This site poses a mixed chemical problem. The target, a bacterial Fe-S oxidoreductase, presents greasy side chains such as Val8, Leu117, Ile147 and Ile151 close to aromatic ones such as Trp144 and Tyr121. Among them stand positive charges, including Arg83, Arg127 and Arg155, and loops with exposed backbone. A binder has to cover the greasy surface while giving the polar groups suitable partners.

The binder is a small protein of 94 residues. A flexible N-terminal loop leads into helix 1, a short loop follows, and helix 2 runs back along the target. Each candidate below is compared with the parent, the best design so far, and replaces it only if predicted to bind better. Every structure and binding effect here is computed; none has been measured in a laboratory.

Target sequence: MSEAVKRVQELLKLPQYLCNMCGKCCKIATFKGGLSYEEIKKLAESTDEDPSQIEGAKDFLSIFAPYNSRKEAEEAGVGFIDRVLERFGKDSDVSFFYCKFIGENNSCLIHEDRPLLCRMYPIPHERTFYNPGCGFEEQGKKNWQEIENIIEDLRKKHQ

Starting binder, the first parent: NEEEEEEGGDDYVERFRNLLISLKKYAKFLKELIESGKSGSELAKVVRVIYKRFLEQLEAMYKIFSFLGDEAFEDFERNKATFEYLLKVSEKNQ

This is the structural model for those sequences.
Amino acid sequence: MSEAVKRVQELLKLPQYLCNMCGKCCKIATFKGGLSYEEIKKLAESTDEDPSQIEGAKDFLSIFAPYNSRKEAEEAGVGFIDRVLERFGKDSDVSFFYCKFIGENNSCLIHEDRPLLCRMYPIPHERTFYNPGCGFEEQGKKNWQEIENIIEDLRKKHQ
Amino acid sequence: NEEEEEEGGDDYVERFRNLLISLKKYAKFLKELIESGKSGSELAKVVRVIYKRFLEQLEAMYKIFSFLGDEAFEDFERNKATFEYLLKVSEKNQ
């Protein structure tokens, strides 16, 4: 494996200690199609549905657990709920979820053992948006600039 | 208080859309390198690594967030087999 390939692989990852544990990405989620918790469980246990949807339901339930009510989800501090209800209707049965592994003070209880999505988020790329105050922003922008420099150097060598 | 912070959640639709745009850029780049006979070059290997990482992330995000119903998720789904095929071809020619 070339040094450039190895370096780019390293740069595409952000050290997990940069996470300042603001909790915004862990406190609230919904599932595909606005499904209720009961519908997601049925899908995850199904044998007759699309296998990719079954797998998606299982993956989601491995990470997320339902709030007991929308009131509880709203108390978690969410403009996200309004956005979701705007999309599915105020009367929809959509359930809201939190990451099972979020701890007190929005910390992640399994930070070093998080699933791939959580561990590789955010990913540095040209169009990455970093939430204000995100601990990943400075290093993420720096990593992507270095990747672009590597690419440009290789383009020059191979013209 | 935390409950007075009305800004919940992350804008996963926008993040997905932006990464999909970046994936498409690198798909085109990788395809051009393969078509020009440079699939074994160091540049092609670097581009493939980036493309693979972006594709893996988009697949992970799709499983969790496609419920949001944006056209970007439909676009990704329509083209997923093509993106996966390009990756497979790029690895075969190393």
């Amino acid at each position: 494996m070339s040094e450039a390939v190895k370096r780019v692989q390293e740069l595409l990852k952000l050290p997990q200690y940069l996470c300042n544990m603001c909790g915004k990405c862990c406190k609230i989620a919904t599932f595909k199609g606005g499904l209720s918790y009961e519908e997601i469980k049925k899908l995850a246990e199904s044998t007759d549905e699309d296998p990719s949807q079954i797998e998606g339901a299982k993956d989601f339930l491995s990470i997320f657990a339902p709030y007991n009510s929308r009131k509880e989800a709203e108390e978690a501090g969410v403009g996200f709920i309004d956005r979701v209800l705007e999309r599915f209707g105020k009367d929809s049965d959509v359930s809201f979820f939190y990451c099972k592994f979020i701890g007190e003070n929005n910390s992640c209880l399994i930070h070093e053992d998080r699933p791939l999505l959580c561990r590789m988020y955010p990913i540095p790329h040209e169009r990455t948006f970093y939430n204000p105050g995100c601990g990943f922003e400075e290093q993420g922008k720096k990593n992507w600039q270095e990747i672009e420099n590597i690419i440009e150097d290789l383009r020059k060598k191979h013209q | 208080n935390e409950e007075e912070e009305e800004e919940g959640g992350d804008d996963y639709v926008e993040r997905f859309r932006n990464l999909l745009i970046s994936l498409k850029k690198y798909a085109k780049f990788l395809k051009e390198l393969i078509e020009s006979g440079k699939s074994g070059s160091e540049l092609a290997k670097v581009v493939r690594v980036i493309y693979k990482r972006f594709l893996e992330q988009l697949e992970a995000m799709y499983k969790i967030f496609s419920f949001l119903g944006d056209e970007a998720f439909e676009d990704f789904e329509r083209n997923k087999a093509t993106f996966e095929y390009l990756l497979k071809v790029s690895e075969k020619n190393q």

**Candidate 1: Gly8Ser/Gln57Asn**

Problem: In the binder's N-terminal loop, Gly8 lightly touches target Gly77, Val78 and Phe80. On helix 2, Gln57 lies against target Ile123. In a hypothetical where the parent acquires both mutations, which direction would binding move?

Solution: Probably nowhere; predicted binding stays flat, and the parent is kept. Ser8 now grazes target Phe129. The Asn57 side chain hydrogen-bonds to the backbone of target Met120 and touches Met120 and Ile123. The whole pose shifts as well, so the contacts don't show why this new bond brings no net gain.

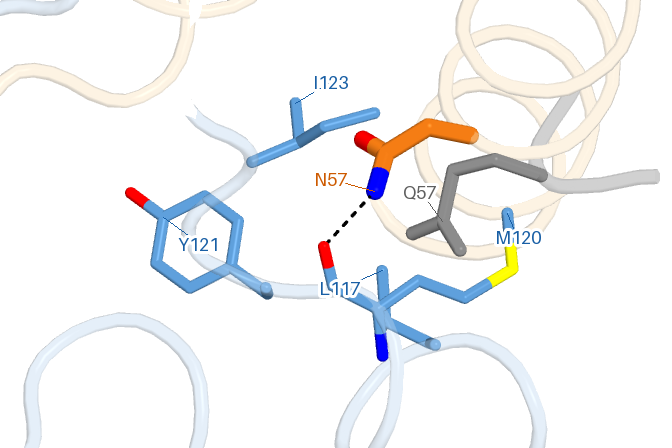
Close-up of Gln57Asn near target Leu117, Met120, Tyr121 and Ile123, with the old side chain in gray, the new one in orange and the target's residues in blue. Only one of the repeated predictions is pictured each time, with dashes for its possible hydrogen bonds; only those that persist from model to model count as bonds in the text.

**Candidate 2: Tyr26Arg/Ile50Trp**

Problem: Tyr26 on helix 1 rests on target Trp144 and Ile151. Ile50 on helix 2 fills the space beside target Val8, Ile147 and Ile151. Estimate whether Tyr26Arg/Ile50Trp improves, impairs or maintains binding.

Solution: It likely impairs binding, and by a large margin, so the parent stays. The model gives no reliable placement for either new side chain, so there are no new contacts to read. A plausible reason is that a charged arginine and a much bulkier tryptophan both fit poorly in a greasy patch, but the pair can't be separated.

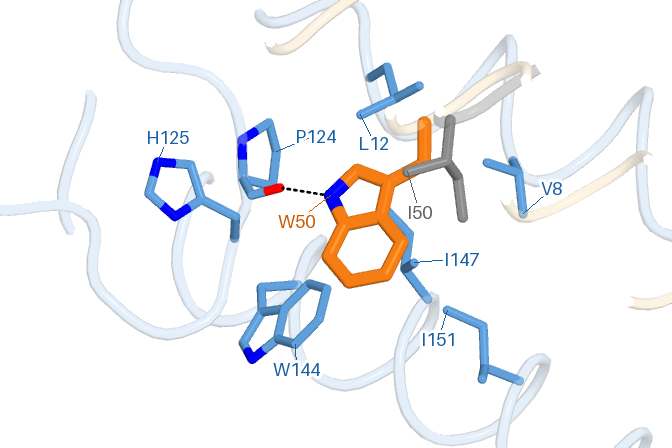
Close-up of Ile50Trp with target Val8, Leu12, Pro124, His125, Trp144, Ile147 and Ile151.

**Candidate 3: Phe65Tyr**

Problem: Phe65, on helix 2, leans on target Leu117. Tyrosine keeps the ring and adds a hydroxyl. Is the Phe65Tyr variant worth pursuing for binding?

Solution: Not for binding; it is predicted to be unchanged, and the parent carries on. Tyr65 has no steady contact with the target, while the binder's Tyr12 gains one with target Phe80. Perhaps that gain offsets the loss of a greasy contact at Leu117.

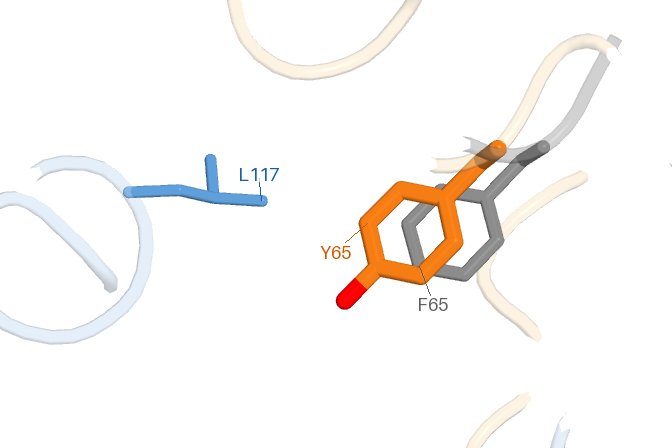
Close-up of Phe65Tyr beside target Leu117.

**Candidate 4: Asp10Asn/Lys45Gln**

Problem: Asp10, in the N-terminal loop, only brushes target Lys24, Cys25, Phe80, Tyr121 and Asn131. Lys45, on helix 2, has a similarly light touch on target Val5. Both mutations remove a charge. If the parent acquired them, which direction would binding move?

Solution: Upward, most likely. The predicted gain is plain, and both mutations pass into the new parent. The Asn10 side chain hydrogen-bonds to the backbone of target Cys25, and the backbone of the binder's Gly9 bonds to target Asn131. Tyr12 reaches target Leu117, and Ile50 trades Ile151 for Trp144, though Leu19 lets go of Ile123. Gln45 touches Val5 as lightly as lysine did. The neutral amide at position 10 may suit this loop better than a charge, but the pair was tested only together.

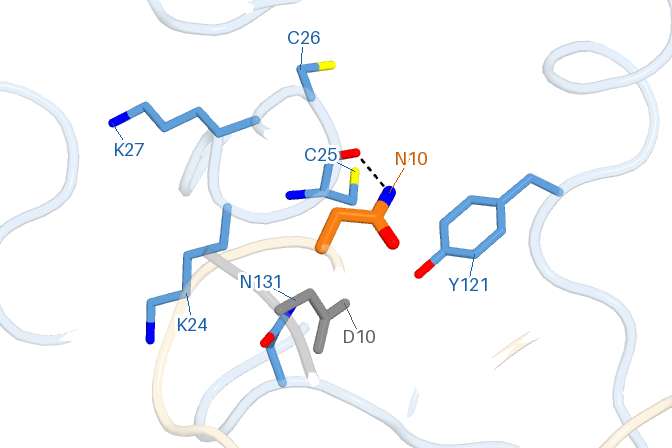
Close-up of Asp10Asn with target Lys24, Cys25, Cys26, Lys27, Tyr121 and Asn131.

**Candidate 5: Asn10Val/Phe67Val**

Problem: In the new parent, Asn10 holds the backbone of target Cys25. Phe67, near the end of helix 2, sits among target Leu35, Ile40, Leu43, Gly56, Ala57 and Phe60. Estimate whether exchanging both for valine improves, impairs or maintains binding.

Solution: It likely impairs binding, so the parent is unchanged. Val10 still touches Cys25 but has lost the hydrogen bond, and Val67 reaches only target Phe31 and Gly56. Gly9 loses its bond to Asn131, and Tyr12 its contacts with Phe64 and Leu117. Valine is probably too small to replace phenylalanine here and can't replace the amide's hydrogen bond; how the harm divides is unknown.

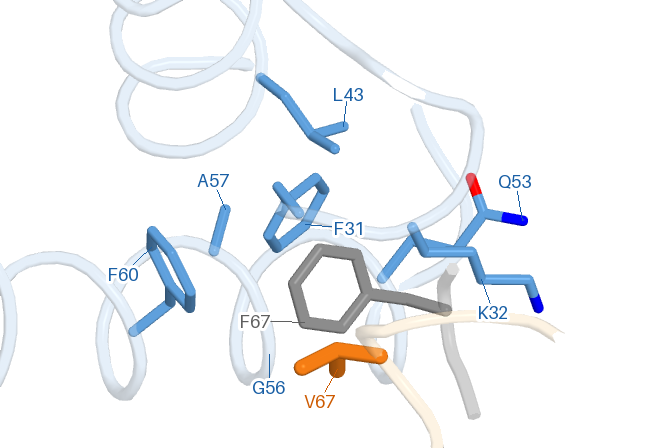
Close-up of Phe67Val with target Phe31, Lys32, Leu43, Gln53, Gly56, Ala57 and Phe60.

**Candidate 6: Phe29Glu/Arg53Leu**

Problem: Phe29, on helix 1, covers target Ile151 and Arg155. Arg53, on helix 2, stretches over target Leu12, Met120 and Ile123. Is the Phe29Glu/Arg53Leu variant worth pursuing for binding?

Solution: No, it is predicted to bind worse, and the parent stays. Glu29 forms a salt bridge with target Arg155, and Leu53 keeps Leu12 and Ile123 but not Met120. The pose shifts, and Tyr12, Gln57 and Phe65 each lose a contact. The new salt bridge may not repay the greasy surface lost at Ile151, though Arg53Leu could share the blame.

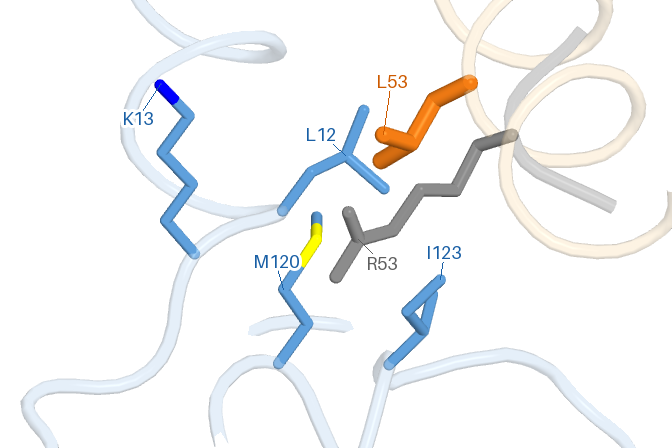
Close-up of Arg53Leu with target Leu12, Lys13, Met120 and Ile123.

**Candidate 7: Glu6Gln**

Problem: Glu6, in the N-terminal loop, forms a salt bridge with target Arg83. Glutamine is nearly the same size but uncharged. Which direction would binding move if the parent acquired Glu6Gln?

Solution: Probably nowhere; the prediction is flat and the parent remains. Gln6 gives up the salt bridge and lies against target Phe129 instead. Salt bridges on a protein's surface often add little, because water competes for the charges, and that may be the case here.

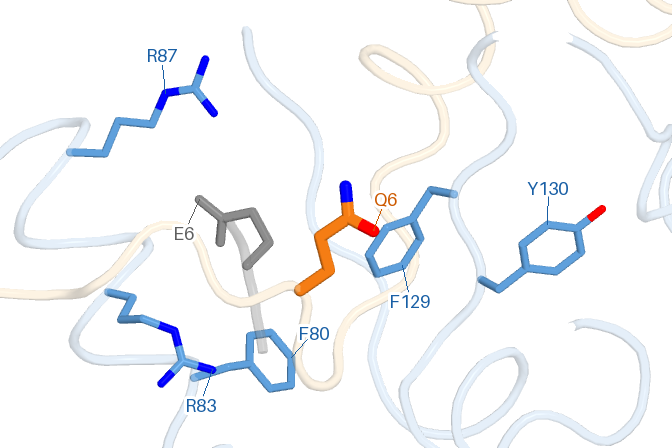
Close-up of Glu6Gln with target Phe80, Arg83, Arg87, Phe129 and Tyr130.

**Candidate 8: Leu19Asn/Val46Leu**

Problem: Leu19, on helix 1, touches target His125. Val46, on helix 2, nestles among target Ala4, Val5, Val8 and Leu154. Estimate whether Leu19Asn/Val46Leu improves, impairs or maintains binding.

Solution: It likely maintains binding, so the parent is kept. Asn19 hydrogen-bonds to His125. Leu46 keeps Val8 and gains Ile151, but leaves Ala4, Val5 and Leu154. Glu42 also loses Ala4, and Ile50 loses Trp144. Both residues at position 46 are greasy, which may be what this patch asks for; the balance between the two mutations stays open.

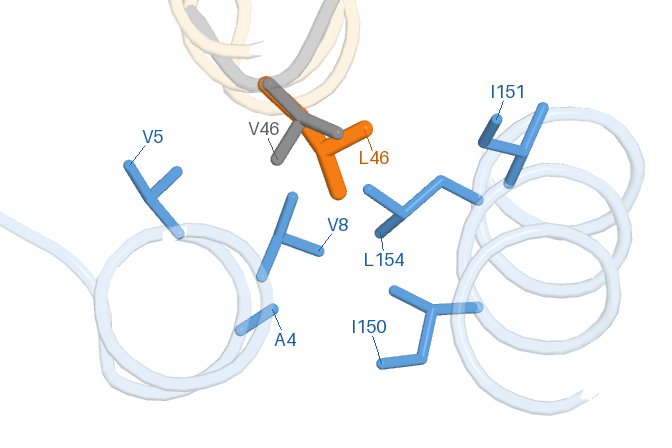
Close-up of Val46Leu with target Ala4, Val5, Val8, Ile150, Ile151 and Leu154.

**Candidate 9: Asn18Gln**

Problem: Asn18, on helix 1, hydrogen-bonds to target Arg127 and rests against it. Glutamine carries the same amide on a longer chain. Is the Asn18Gln variant worth pursuing for binding?

Solution: Not for binding; it is predicted to be unchanged, and the parent stays. Gln18 keeps both the hydrogen bond and the contact with Arg127, probably because the amide is the same. The neighboring Arg15 picks up target Phe129, including a bond to its backbone, without a visible benefit.

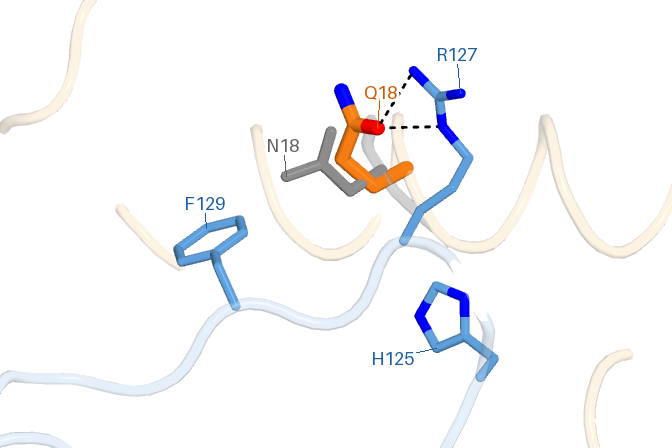
Close-up of Asn18Gln with target His125, Arg127 and Phe129.

**Candidate 10: Leu19Asn**

Problem: Here Leu19Asn returns without Val46Leu. The parent's Leu19 touches target His125. With this mutation alone, which direction would binding move?

Solution: Downward, most likely, so the parent keeps its leucine. Asn19 again hydrogen-bonds to His125, but Tyr12 loses Leu117, Phe65 loses Phe60, and Glu42 loses a salt bridge with target Lys157. The polar amide seems a poor trade for a greasy side chain here. Since candidate 8 held level, Val46Leu may have compensated there, though it was never tried alone.

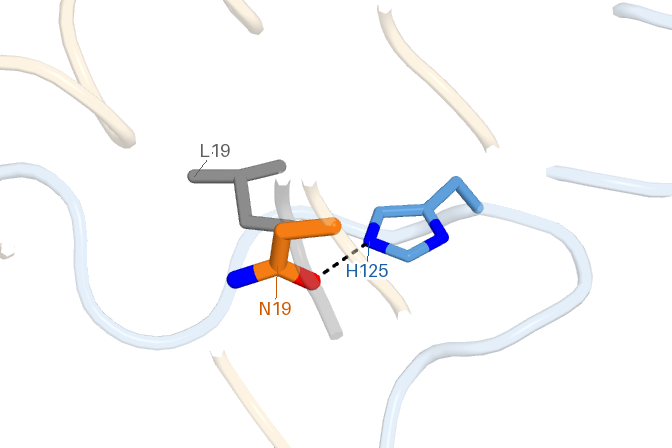
Close-up of Leu19Asn beside target His125.

**Candidate 11: Arg15Met**

Problem: Arg15, on helix 1, lies against target Tyr121. Methionine is also long and flexible, but it is greasy and uncharged. Estimate whether Arg15Met improves, impairs or maintains binding.

Solution: It likely improves binding, plainly so, and Arg15Met joins the parent. Met15 touches both Tyr121 and Phe129. Asn10 gains a hydrogen bond to target Asn131, and Arg53 one to the backbone of Met120. Some contacts go, among them Asn18's hydrogen bond to Arg127. An uncharged, flexible side chain probably suits this aromatic pair, and as a lone mutation it can take the credit.

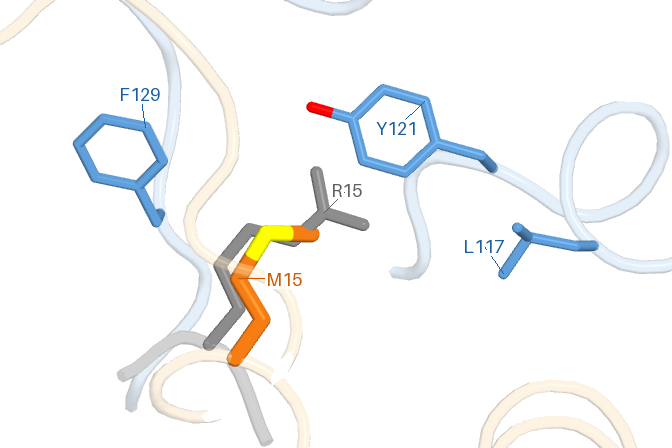
Close-up of Arg15Met with target Leu117, Tyr121 and Phe129.

**Candidate 12: Glu7Gly/Phe29Glu**

Problem: Glu7, in the N-terminal loop, makes slight contact with target Gly79, Phe80, Arg83 and Pro132. Phe29 again covers Ile151 and Arg155. Is the Glu7Gly/Phe29Glu variant worth pursuing for binding?

Solution: No, the prediction is that it binds worse, and the parent stands. Gly7 grazes target Gly77 and Val78, while Glu29 again pairs with Arg155. Leu43 exchanges Ile151 for His158, and Ile50 exchanges Trp144 for Ile151. As in candidate 6, a salt bridge may not make up for the lost aromatic ring, but Phe29Glu has again come with a partner.

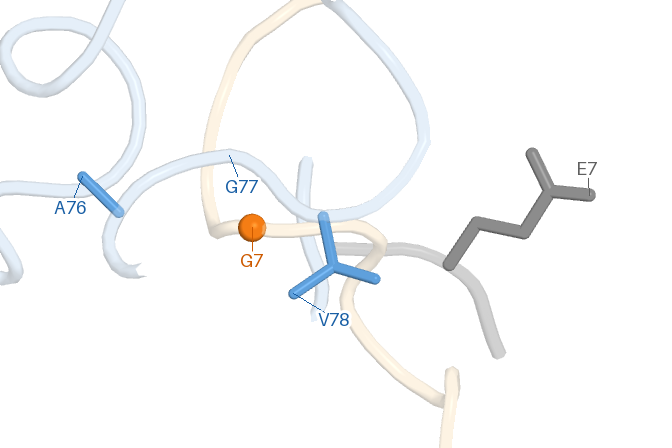
Close-up of Glu7Gly with target Ala76, Gly77 and Val78, the old binder laid onto the new pose.

**Candidate 13: Lys38Gln**

Problem: Lys38, in the loop between the helices, grazes target His158 and Gln159. Which direction would binding move if the parent acquired Lys38Gln?

Solution: Probably nowhere; predicted binding is level and the parent continues. Gln38 still grazes His158, and Tyr12 regains target Phe64. A side chain with so little contact probably has little to lose.

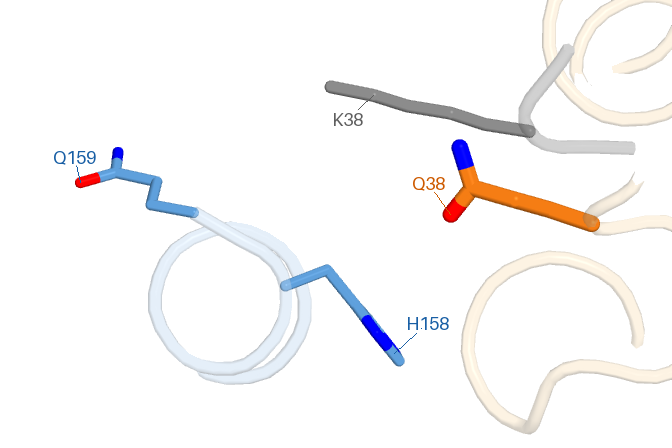
Close-up of Lys38Gln with target His158 and Gln159.

**Candidate 14: Phe54Met**

Problem: Phe54, on helix 2, covers target Ile123, His125 and Trp144. Methionine is greasy too, but has no ring. Estimate whether Phe54Met improves, impairs or maintains binding.

Solution: It likely maintains binding, so the parent is kept. Met54 holds on to His125 and Trp144 and lets go of Ile123, which Leu19 picks up. Asn18 regains its hydrogen bond to Arg127, while Lys63 loses a salt bridge with target Glu55. Greasy bulk, rather than a ring, may be enough at this position.

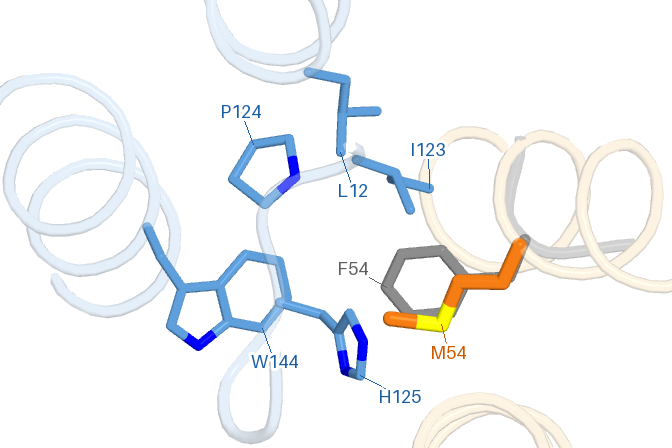
Close-up of Phe54Met with target Leu12, Ile123, Pro124, His125 and Trp144.

**Candidate 15: Glu42Ile/Asp70Glu**

Problem: Glu42, at the start of helix 2, hydrogen-bonds to target Ser2 and touches Ala4 and Leu154. Asp70, in the loop after that helix, lies against target Lys32. Is the Glu42Ile/Asp70Glu variant worth pursuing for binding?

Solution: Not for binding; it is predicted to be unchanged, and the parent stays. Ile42 keeps Ser2 and Leu154 but not the hydrogen bond. Glu70 stays on Lys32, and its side chain bonds to the backbone of Gly33. Met15 loses Phe129. Gains and losses may cancel, but the pair can't be untangled.

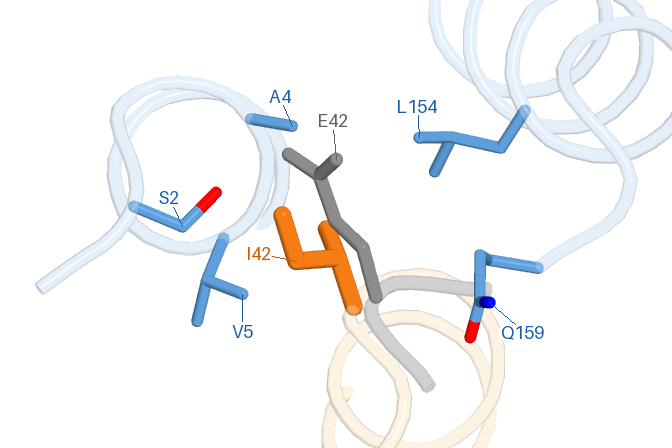
Close-up of Glu42Ile with target Ser2, Ala4, Val5, Leu154 and Gln159.

**What this target wants from a binder**

The best design is the last parent, the starting binder with Asp10Asn, Lys45Gln and Arg15Met. It is predicted to bind better than the start.

Final binder: NEEEEEEGGNDYVEMFRNLLISLKKYAKFLKELIESGKSGSELAQVVRVIYKRFLEQLEAMYKIFSFLGDEAFEDFERNKATFEYLLKVSEKNQ

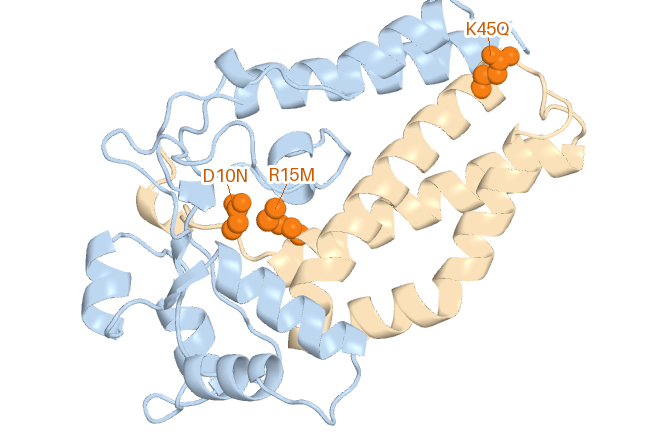
The whole final complex, with the target in pale blue, the binder in pale orange and the side chains that differ from the start as orange spheres.

The predictions favor a greasy core with selected polar contacts around it. Position 15 is the clearest lesson: facing Tyr121 and Phe129, a flexible, uncharged methionine is favored over arginine. Position 19 favors leucine over asparagine when changed alone. Position 54 accepts either phenylalanine or methionine.

Other lessons are less certain, because the mutations came in pairs. Asparagine at position 10 looks useful near Cys25 and Asn131. Large greasy side chains look right at positions 29 and 67, and Tyr26 and Ile50 are best left alone.

Polar partners suit the rim. An amide of either length serves at position 18 against Arg127, while positions 6 and 38 tolerate the loss of a charge. What to avoid, on these predictions, is giving up greasy contact for a single hydrogen bond or salt bridge, or shrinking a side chain that fills a pocket.